Mutations in a nanobody designed against an ArsR-type domain

A glutamate in a loop, next to a proline and a leucine, was the only acidic residue at the site examined here. The site belongs to a bacterial HTH ArsR-type domain-containing protein and also takes in helical surface and a stretch of strand and loop rich in arginines and aromatic rings. The binder was a nanobody of 121 residues. All structures and effects on binding were computed with a model, and none was measured.

Target sequence: MRRIVLEERARILRALGTGSRMQILEILKAGPLEVGALAQQIDISQSAVSQHLKVLKELNLVSDRRRSYFIYYSLNPQEFARLEEMMMAVCRISSERSLRRVRRERLSALRDQLKAELERVQQALSMLKEEEEA

Starting nanobody: QVQLQESGGGLVQPGGSLRLSCAASGRTSSIYAMSWFRQAPGKEREFVAVAYWRPNITFYADSVQGRFTVSRDDAKNTVYLQMNSLKPEDTAVYYCAIVEFDDGGNFYDYWGQGTQVTVSS

Predicted complex (target, then binder):
């Protein structure tokens, strides 16, 4: 299960590693657009835009809707929320580890302190025992 | 709803210019795009130009690229089509259309009545 999740993350990131696909996604953040308008904005052919959109649609990052004269493409907000969670998981490493290290160090110091206090109490009880036998 | 009022059509000589206007009234806070289409006698309606609000861009049909310019006046909720270097093949009824996009992801189309443009010597 963990390996399958990591492989899926890698597949999505590889697909996003194309400048033109990132540009398409960036433009679509402002709202839906048809292929012609996207091609004009990015300065690539309509056929190239269509191929990129096909990849993005297969990843469920965009969806299409036929409306009036055009087919409009839009971002899938649920999938982008999942992508955001994925990216946070990928990047979240050092501050959590550092905090756990500090907590472990503090607990170790407390343990040592409590051990020393226990020894002092045990010694005091032993001395009281000697006084009663005496 | 949205109501569209087109104006500016007429008769012009080849090489001349016209400027069409389309004023939108009513509930216009969710306008997504305003566009121009045209229909010549015996032909299907064809796309001419569109102005998108988000992103703020314009897009033109190949047949009019470089000759026609779409612009907008947000204060008046009006889109304009400046038509330069007009040719007889530009003769058509020109229609304004608005696309609205609501929060639920639904698109709504509204069409004007059309204005006649005739390019003839």
């Amino acid at each position: 299960m963990r390996r399958i999740v990591l492989e899926e993350r890698a597949r999505i990131l590889r697909a996003l590693g194309t400048g033109s696909r990132m540009q398409i996604l960036e433009i679509l953040k402002a709202g839906p657009l048809e292929v012609g308008a996207l091609a004009q904005q990015i300065d690539i052919s309509q056929s190239a835009v269509s191929q990129h959109l096909k990849v993005l649609k297969e990843l469920n990052l965009v969806s299409d809707r036929r409306r009036s004269y055009f087919i409009y493409y839009s971002l899938n907000p649920q999938e982008f929320a999942r992508l955001e969670e994925m990216m946070m998981a990928v990047c979240r490493i050092s501050s959590e580890r550092s905090l756990r290290r500090v907590r472990r160090e503090r607990l170790s110091a407390l343990r040592d302190q409590l051990k020393a206090e226990l020894e002092r109490v045990q010694q005091a009880l032993s001395m009281l025992k000697e006084e009663e036998e005496a | 709803q949205v109501q569209l009022q087109e104006s500016g059509g007429g008769l012009v000589q080849p090489g001349g210019s016209l400027r069409l206007s389309c004023a939108a009234s009513g509930r216009t806070s969710s306008i997504y795009a305003m566009s121009w289409f045209r229909q010549a006698p015996g032909k299907e309606r064809e796309f001419v130009a569109v102005a998108y609000w988000r992103p703020n861009i314009t897009f033109y049909a190949d047949s009019v690229q470089g000759r026609f310019t779409v612009s907008r006046d947000d204060a008046k909720n009006t889109v304009y089509l400046q038509m330069n270097s007009l040719k007889p093949e530009d003769t058509a009824v020109y229609y304004c259309a608005i696309v609205e996009f609501d929060d639920g992801g639904n698109f709504y189309d509204y069409w004007g009545q059309g204005t006649q443009v005739t390019v003839s010597s």

Residues were numbered sequentially along each chain, without an antibody numbering scheme. Every mutation was made in the nanobody, and each mutant was built from and compared with the best design up to that point, called the current lead. The starting design, which the model could not place on the target with confidence, served as the first lead.

The first mutant, F to R at position 59 in CDR2, was predicted to strengthen binding. The nanobody now took up a defined pose, in which R59 formed a salt bridge with target E34 and lay against target G36 and Q40. Arginine carries a positive charge on a long arm, which probably let it reach the carboxylate while resting on the adjacent helix. This mutant became the current lead.

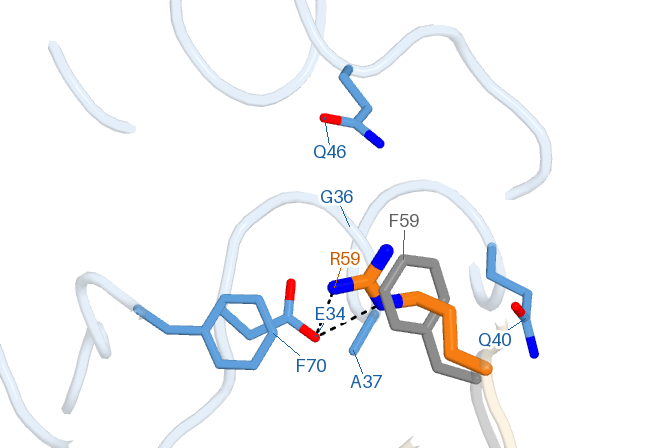
F to R at position 59 is shown with target E34, G36, A37 and Q40, with the old side chain in gray, the new one in orange and target residues in blue. Dashes in these pictures mark polar contacts in a single prediction; the text goes by what most predictions agree on, which may be fewer bonds.

R to K at position 54, also in CDR2, left predicted binding essentially unchanged. The arginine had rested on target A30, whereas the lysine only grazed it. Elsewhere, nanobody F37 gained contact with target F70, and nanobody Y32 lost contact with target G31. The close contact with A30 therefore seemed to matter little, and R54 was retained.

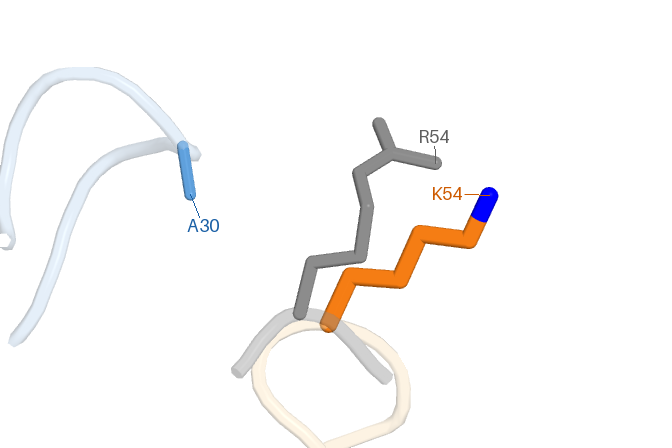
R to K at position 54 is shown beside target A30.

Y to H at position 32 in CDR1, together with D to E at position 109 in CDR3, was predicted to strengthen binding greatly. Like the tyrosine, H32 lay against target G31 and P32, but it added a hydrogen bond to the backbone of P32. E109 kept a hydrogen bond to target S68, gave up the one to its backbone and came to rest on target R67. In the framework, nanobody F37 met target F70, while nanobody R45 and W111 replaced F47 against target Y69. A compact ring able to hydrogen-bond may suit the exposed backbone of the proline loop, although the effects of the two mutations could not be separated. Both were carried forward.

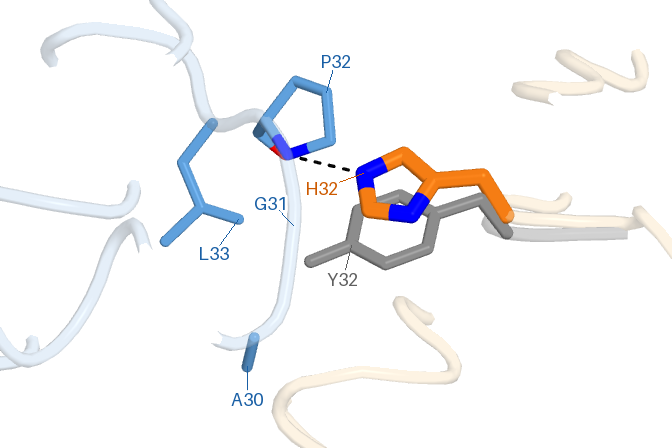
Y to H at position 32 is shown with target A30, G31, P32 and L33.

The next mutant combined Y to N at position 52 with I to V at position 57, both in CDR2, and its predicted binding was much weaker. Y52 had covered target L33, A37 and Y72 while hydrogen-bonding to target E34. Asparagine kept that bond and the contact with L33 but fell short of A37 and Y72, and the valine no longer reached L33. Nanobody F107 also came away from target P32 and R65. Shortening both side chains probably left a hydrophobic patch poorly covered, and the lead was kept.

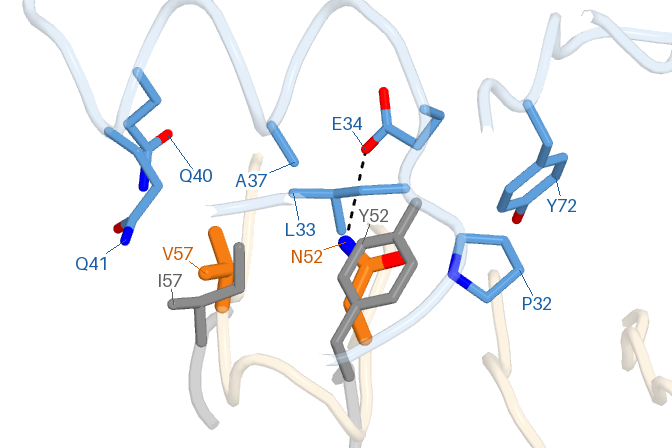
Y to N at position 52 and I to V at position 57 are shown with target L33, E34, A37, Q41 and Y72.

With H to I at position 32 and R to Y at position 59, binding was predicted to weaken. Isoleucine still touched target P32, but lost target G31 and could not form the hydrogen bond to the backbone. Y59 covered target G36, A37 and Q40 as the arginine had, yet offered target E34 a neutral hydrogen bond in place of a salt bridge. Either loss of polar contact could have been responsible, and neither mutation was adopted.

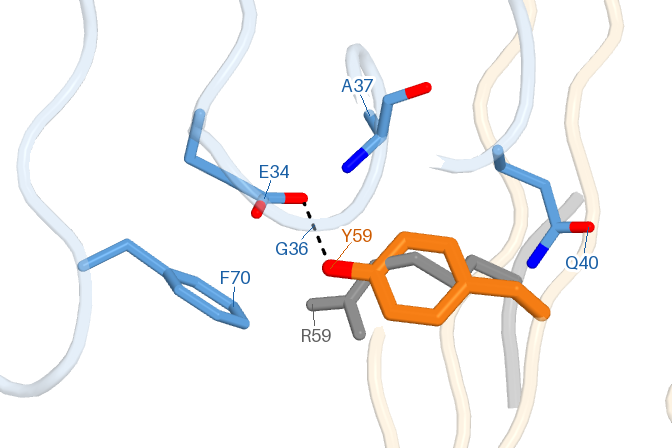
R to Y at position 59 is shown with target E34, G36, A37 and Q40.

W to L at position 53 and P to M at position 55 in CDR2, combined with D to E at position 103 and F to M at position 107 in CDR3, were predicted to strengthen binding. Positions 53 and 103 had no lasting contact with the target before or after. M55 kept the proline's contacts with target A30 and L33 and added G31. M107 lay along target R65, R67 and Y72, giving up the phenylalanine's contact with target P32 and its backbone hydrogen bond to R67.

Other contacts shifted too. Nanobody F47 settled on target Y69 and formed a backbone hydrogen bond with it, and nanobody F101 reached target Y72, while nanobody F37, R45 and R54 left target F70, Y69 and A30, respectively. The flexible methionines may have fitted the surface more closely, but no single mutation could be credited. All four entered the current lead.

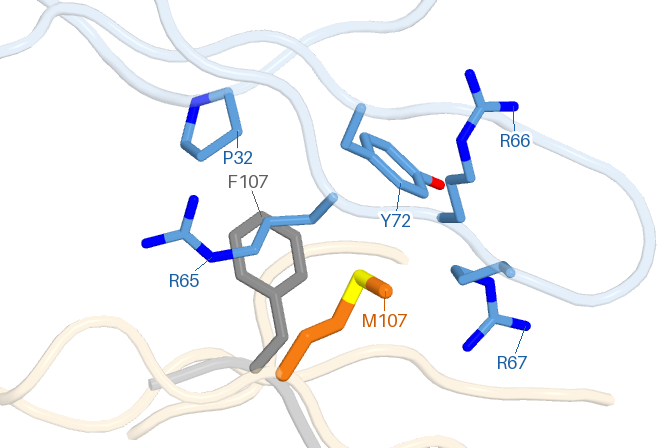
F to M at position 107 is shown with target P32, R65, R66, R67 and Y72.

R to E at position 59 with M to E at position 107 was predicted to weaken binding severely. No reliable pose was obtained, so any explanation rested on the lead's contacts. E59 would have set a negative charge beside target E34, where the salt bridge had been. E107 might have seemed a match for target R65 and R67, but it removed a nonpolar side chain that also lay on target Y72. The mutant was discarded.

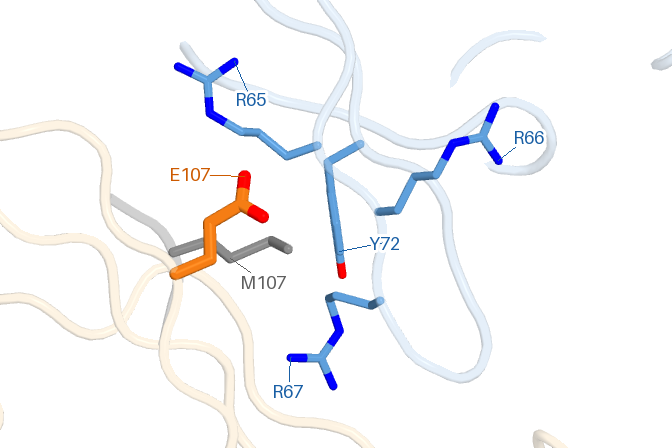
M to E at position 107 is shown with target R65, R66, R67 and Y72, with the mutant superimposed on the pose of the current lead.

Another mutant carried Y to M at position 52, M to L at position 55, R to Y at position 59 and M to L at position 107. Its predicted binding fell sharply, and the model could not position it with confidence. Methionine lacks the ring and hydroxyl of Y52, and tyrosine lacks the charge of R59, so both of the lead's polar links to target E34 were altered at once. That was a plausible cause, though the leucines could also have contributed. The lead stayed as it was.

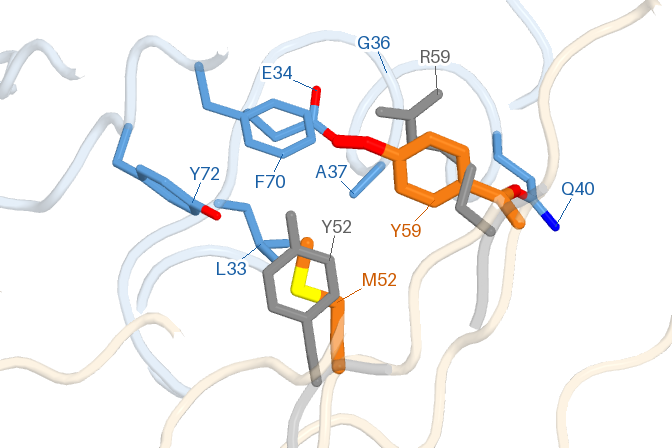
R to Y at position 59 and Y to M at position 52 are shown with target L33, E34, G36, A37, Q40 and Y72.

On its own, M to L at position 107 made no appreciable difference to predicted binding. Leucine contacted the same target residues, R65, R67 and Y72. This suggested that a nonpolar side chain of similar size was sufficient there, and that the preceding loss arose mainly from the other mutations. M107 was retained.

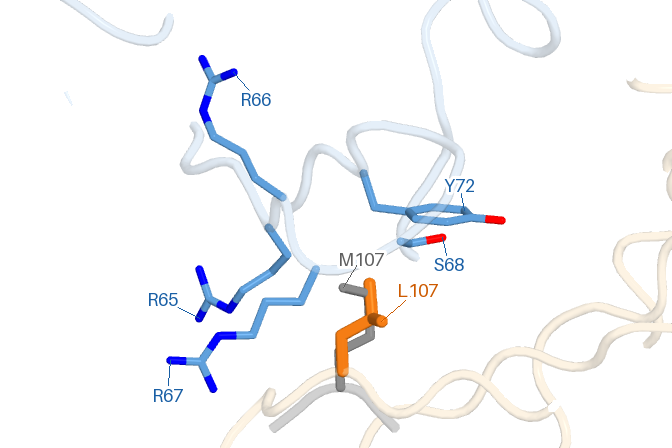
M to L at position 107 is shown with target R65, R67, S68 and Y72.

For R to I at position 59 with M to Q at position 107, the model predicted weaker binding. I59 still touched target A37 and Q40 but lost G36 and the salt bridge to E34. Q107 stayed on target R67 and gained a hydrogen bond to S68, while leaving R65 and Y72. The backbone hydrogen bond from nanobody F47 to target Y69 also disappeared. The new polar contact apparently did not make up for the lost charge pair and packing, and the mutant was set aside.

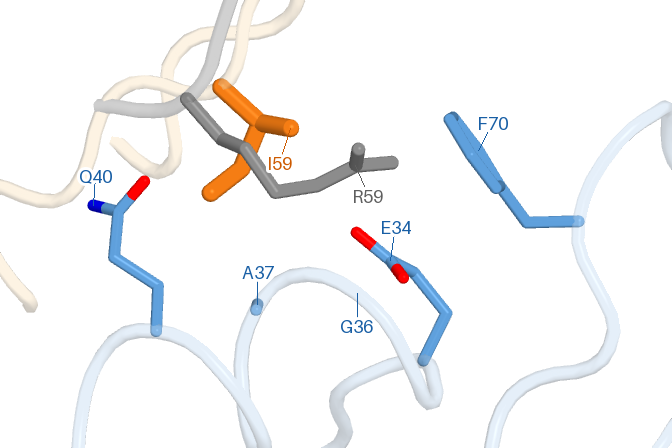
R to I at position 59 is shown with target E34, G36, A37 and Q40.

Y to W at position 52, I to V at position 57, T to R at position 58 and F to Y at position 101 were together predicted to weaken binding substantially. Tryptophan covered the same target residues as Y52 but made no hydrogen bond to E34. V57 lost target L33 and only brushed the neighbouring helix, and Y101 kept target P32 but lost Y72. R58 preserved the hydrogen bond to target Q40, which ran through the nanobody backbone. Nanobody R59 also lifted off target A37 and Q40, and F47 lost its hydrogen bond to target Y69. Aromatic bulk at position 52 thus did not appear sufficient, at least alongside these other changes. The lead was unchanged.

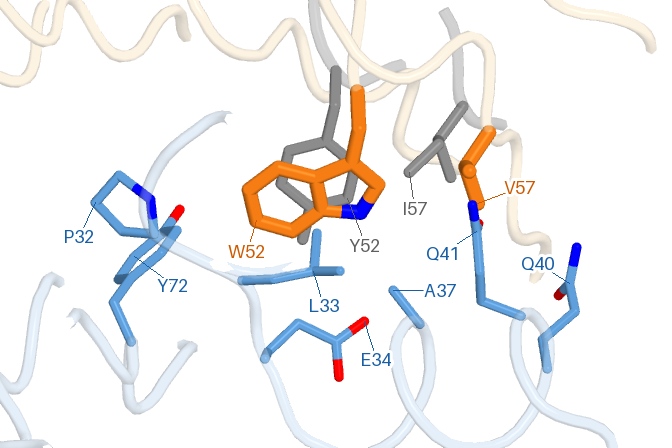
Y to W at position 52 and I to V at position 57 are shown with target L33, E34, A37, Q40, Q41 and Y72.

Pairing Y to L at position 52 with V to D at position 99 in CDR3 was predicted to weaken binding greatly, and left no dependable pose. In the lead, both residues had rested on target Y72. Leucine could not hydrogen-bond to target E34, and aspartate would have pressed a charge against the aromatic ring, so either mutation might have disrupted the interface. Neither was kept.

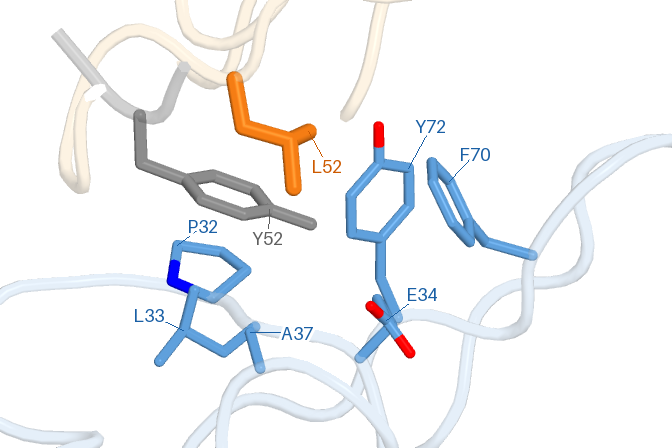
Y to L at position 52 is shown with target L33, E34, A37 and Y72.

A mutant with I to V at position 57, T to D at position 58, F to Q at position 101 and G to M at position 105 was predicted to weaken binding. V57 held target Q41 but lost L33, and Q101 held target P32 but lost Y72. D58 kept the backbone hydrogen bond to target Q40. M105 made no persistent contact, whereas the glycine backbone had hydrogen-bonded to target R65, perhaps through a loop shape that glycine adopts more readily. Nanobody M107 gained contact with target P32 and a backbone hydrogen bond to R67, but F47 lost its bond to target Y69. Several small losses may have added up, and the lead was retained.

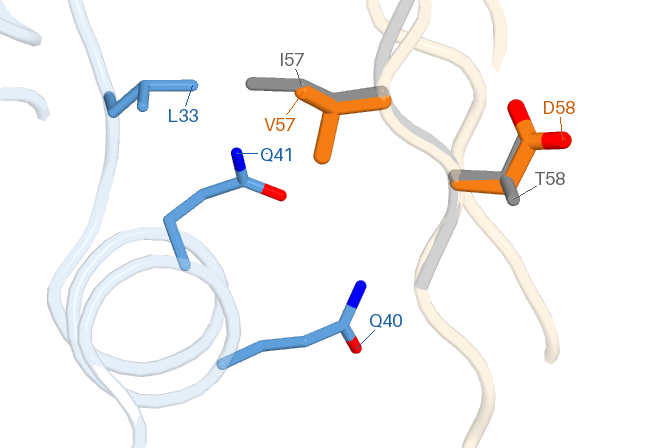
I to V at position 57 and T to D at position 58 are shown with target L33, Q40 and Q41.

Y to K at position 52, T to S at position 58, R to K at position 59 and E to D at position 109 produced a large drop in predicted binding. The model found no convincing pose. Although both lysines could in principle pair with target E34, K52 would have put a charge on the patch formed by target L33, A37 and Y72. E109 had only skimmed target R67 and S68 in the lead, making its replacement a less likely cause. The mutant was not carried forward.

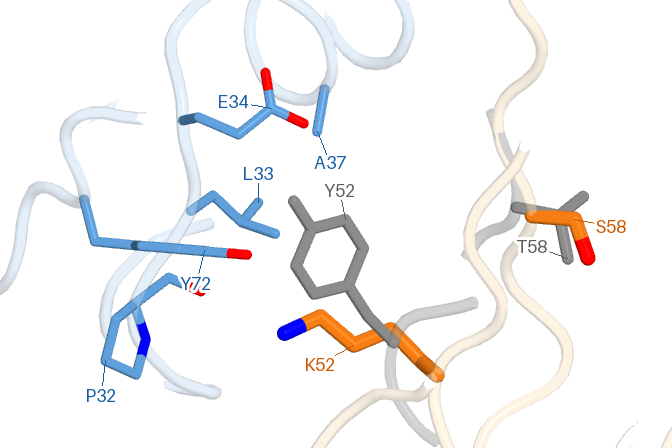
Y to K at position 52 and T to S at position 58 are shown with target L33, E34, A37 and Y72, with the mutant superimposed on the pose of the current lead.

Y to E at position 52, I to F at position 57, V to R at position 99 and G to P at position 105 were predicted to weaken binding markedly. This mutant could not be placed reliably either. E52 would have faced the like charge of target E34, R99 would have crowded target Y72, and proline could have distorted the backbone that bonded to target R65. These effects, and that of the bulkier F57, could not be told apart, and the lead stood.

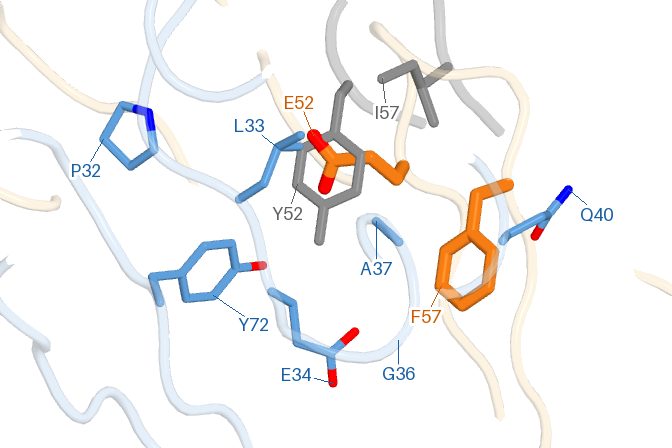
Y to E at position 52 and I to F at position 57 are shown with target L33, E34, A37, Q40 and Y72.

The best design overall was therefore the lead established by the sixth mutant. It differed from the start in carrying H32, L53, M55, R59, E103, M107 and E109. Its interface was modelled with confidence, and its predicted binding was far stronger than that of the starting nanobody.

Final nanobody: QVQLQESGGGLVQPGGSLRLSCAASGRTSSIHAMSWFRQAPGKEREFVAVAYLRMNITRYADSVQGRFTVSRDDAKNTVYLQMNSLKPEDTAVYYCAIVEFDEGGNMYEYWGQGTQVTVSS

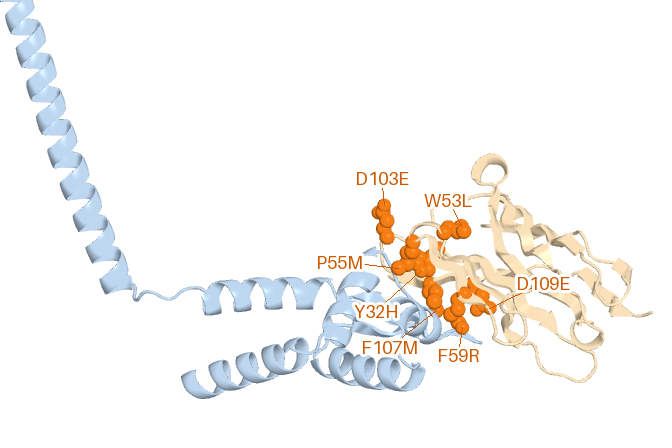
The whole final complex is shown with the target in pale blue, the nanobody in pale orange and the side chains that differ from the start as orange spheres.

Taken together, the predictions favored a binder that engaged target E34 with both a salt bridge from R59 and a hydrogen bond from Y52, whose ring also covered target L33, A37 and Y72. Arginine at position 59 was the only mutation to improve predicted binding in isolation. Every mutant that replaced Y52 fared much worse, although each carried other mutations. Around this centre, the favored design placed nanobody H32 against the backbone of target P32, nonpolar M55 and I57 on target L33, and V99, F101 and a methionine or leucine at position 107 on target Y72. Framework residues F37 and F47 covered target Y69, and the backbones of nanobody F47, T58 and G105 hydrogen-bonded to target Y69, Q40 and R65, respectively.

Position 54 tolerated lysine, and positions 53 and 103 made no steady contact. With the caution that these changes were tested in combination, the predictions argued against acidic residues facing target E34, against replacing nanobody Y52, R59 or G105 or shortening I57, and against polar or charged side chains at the positions that rested on target Y72.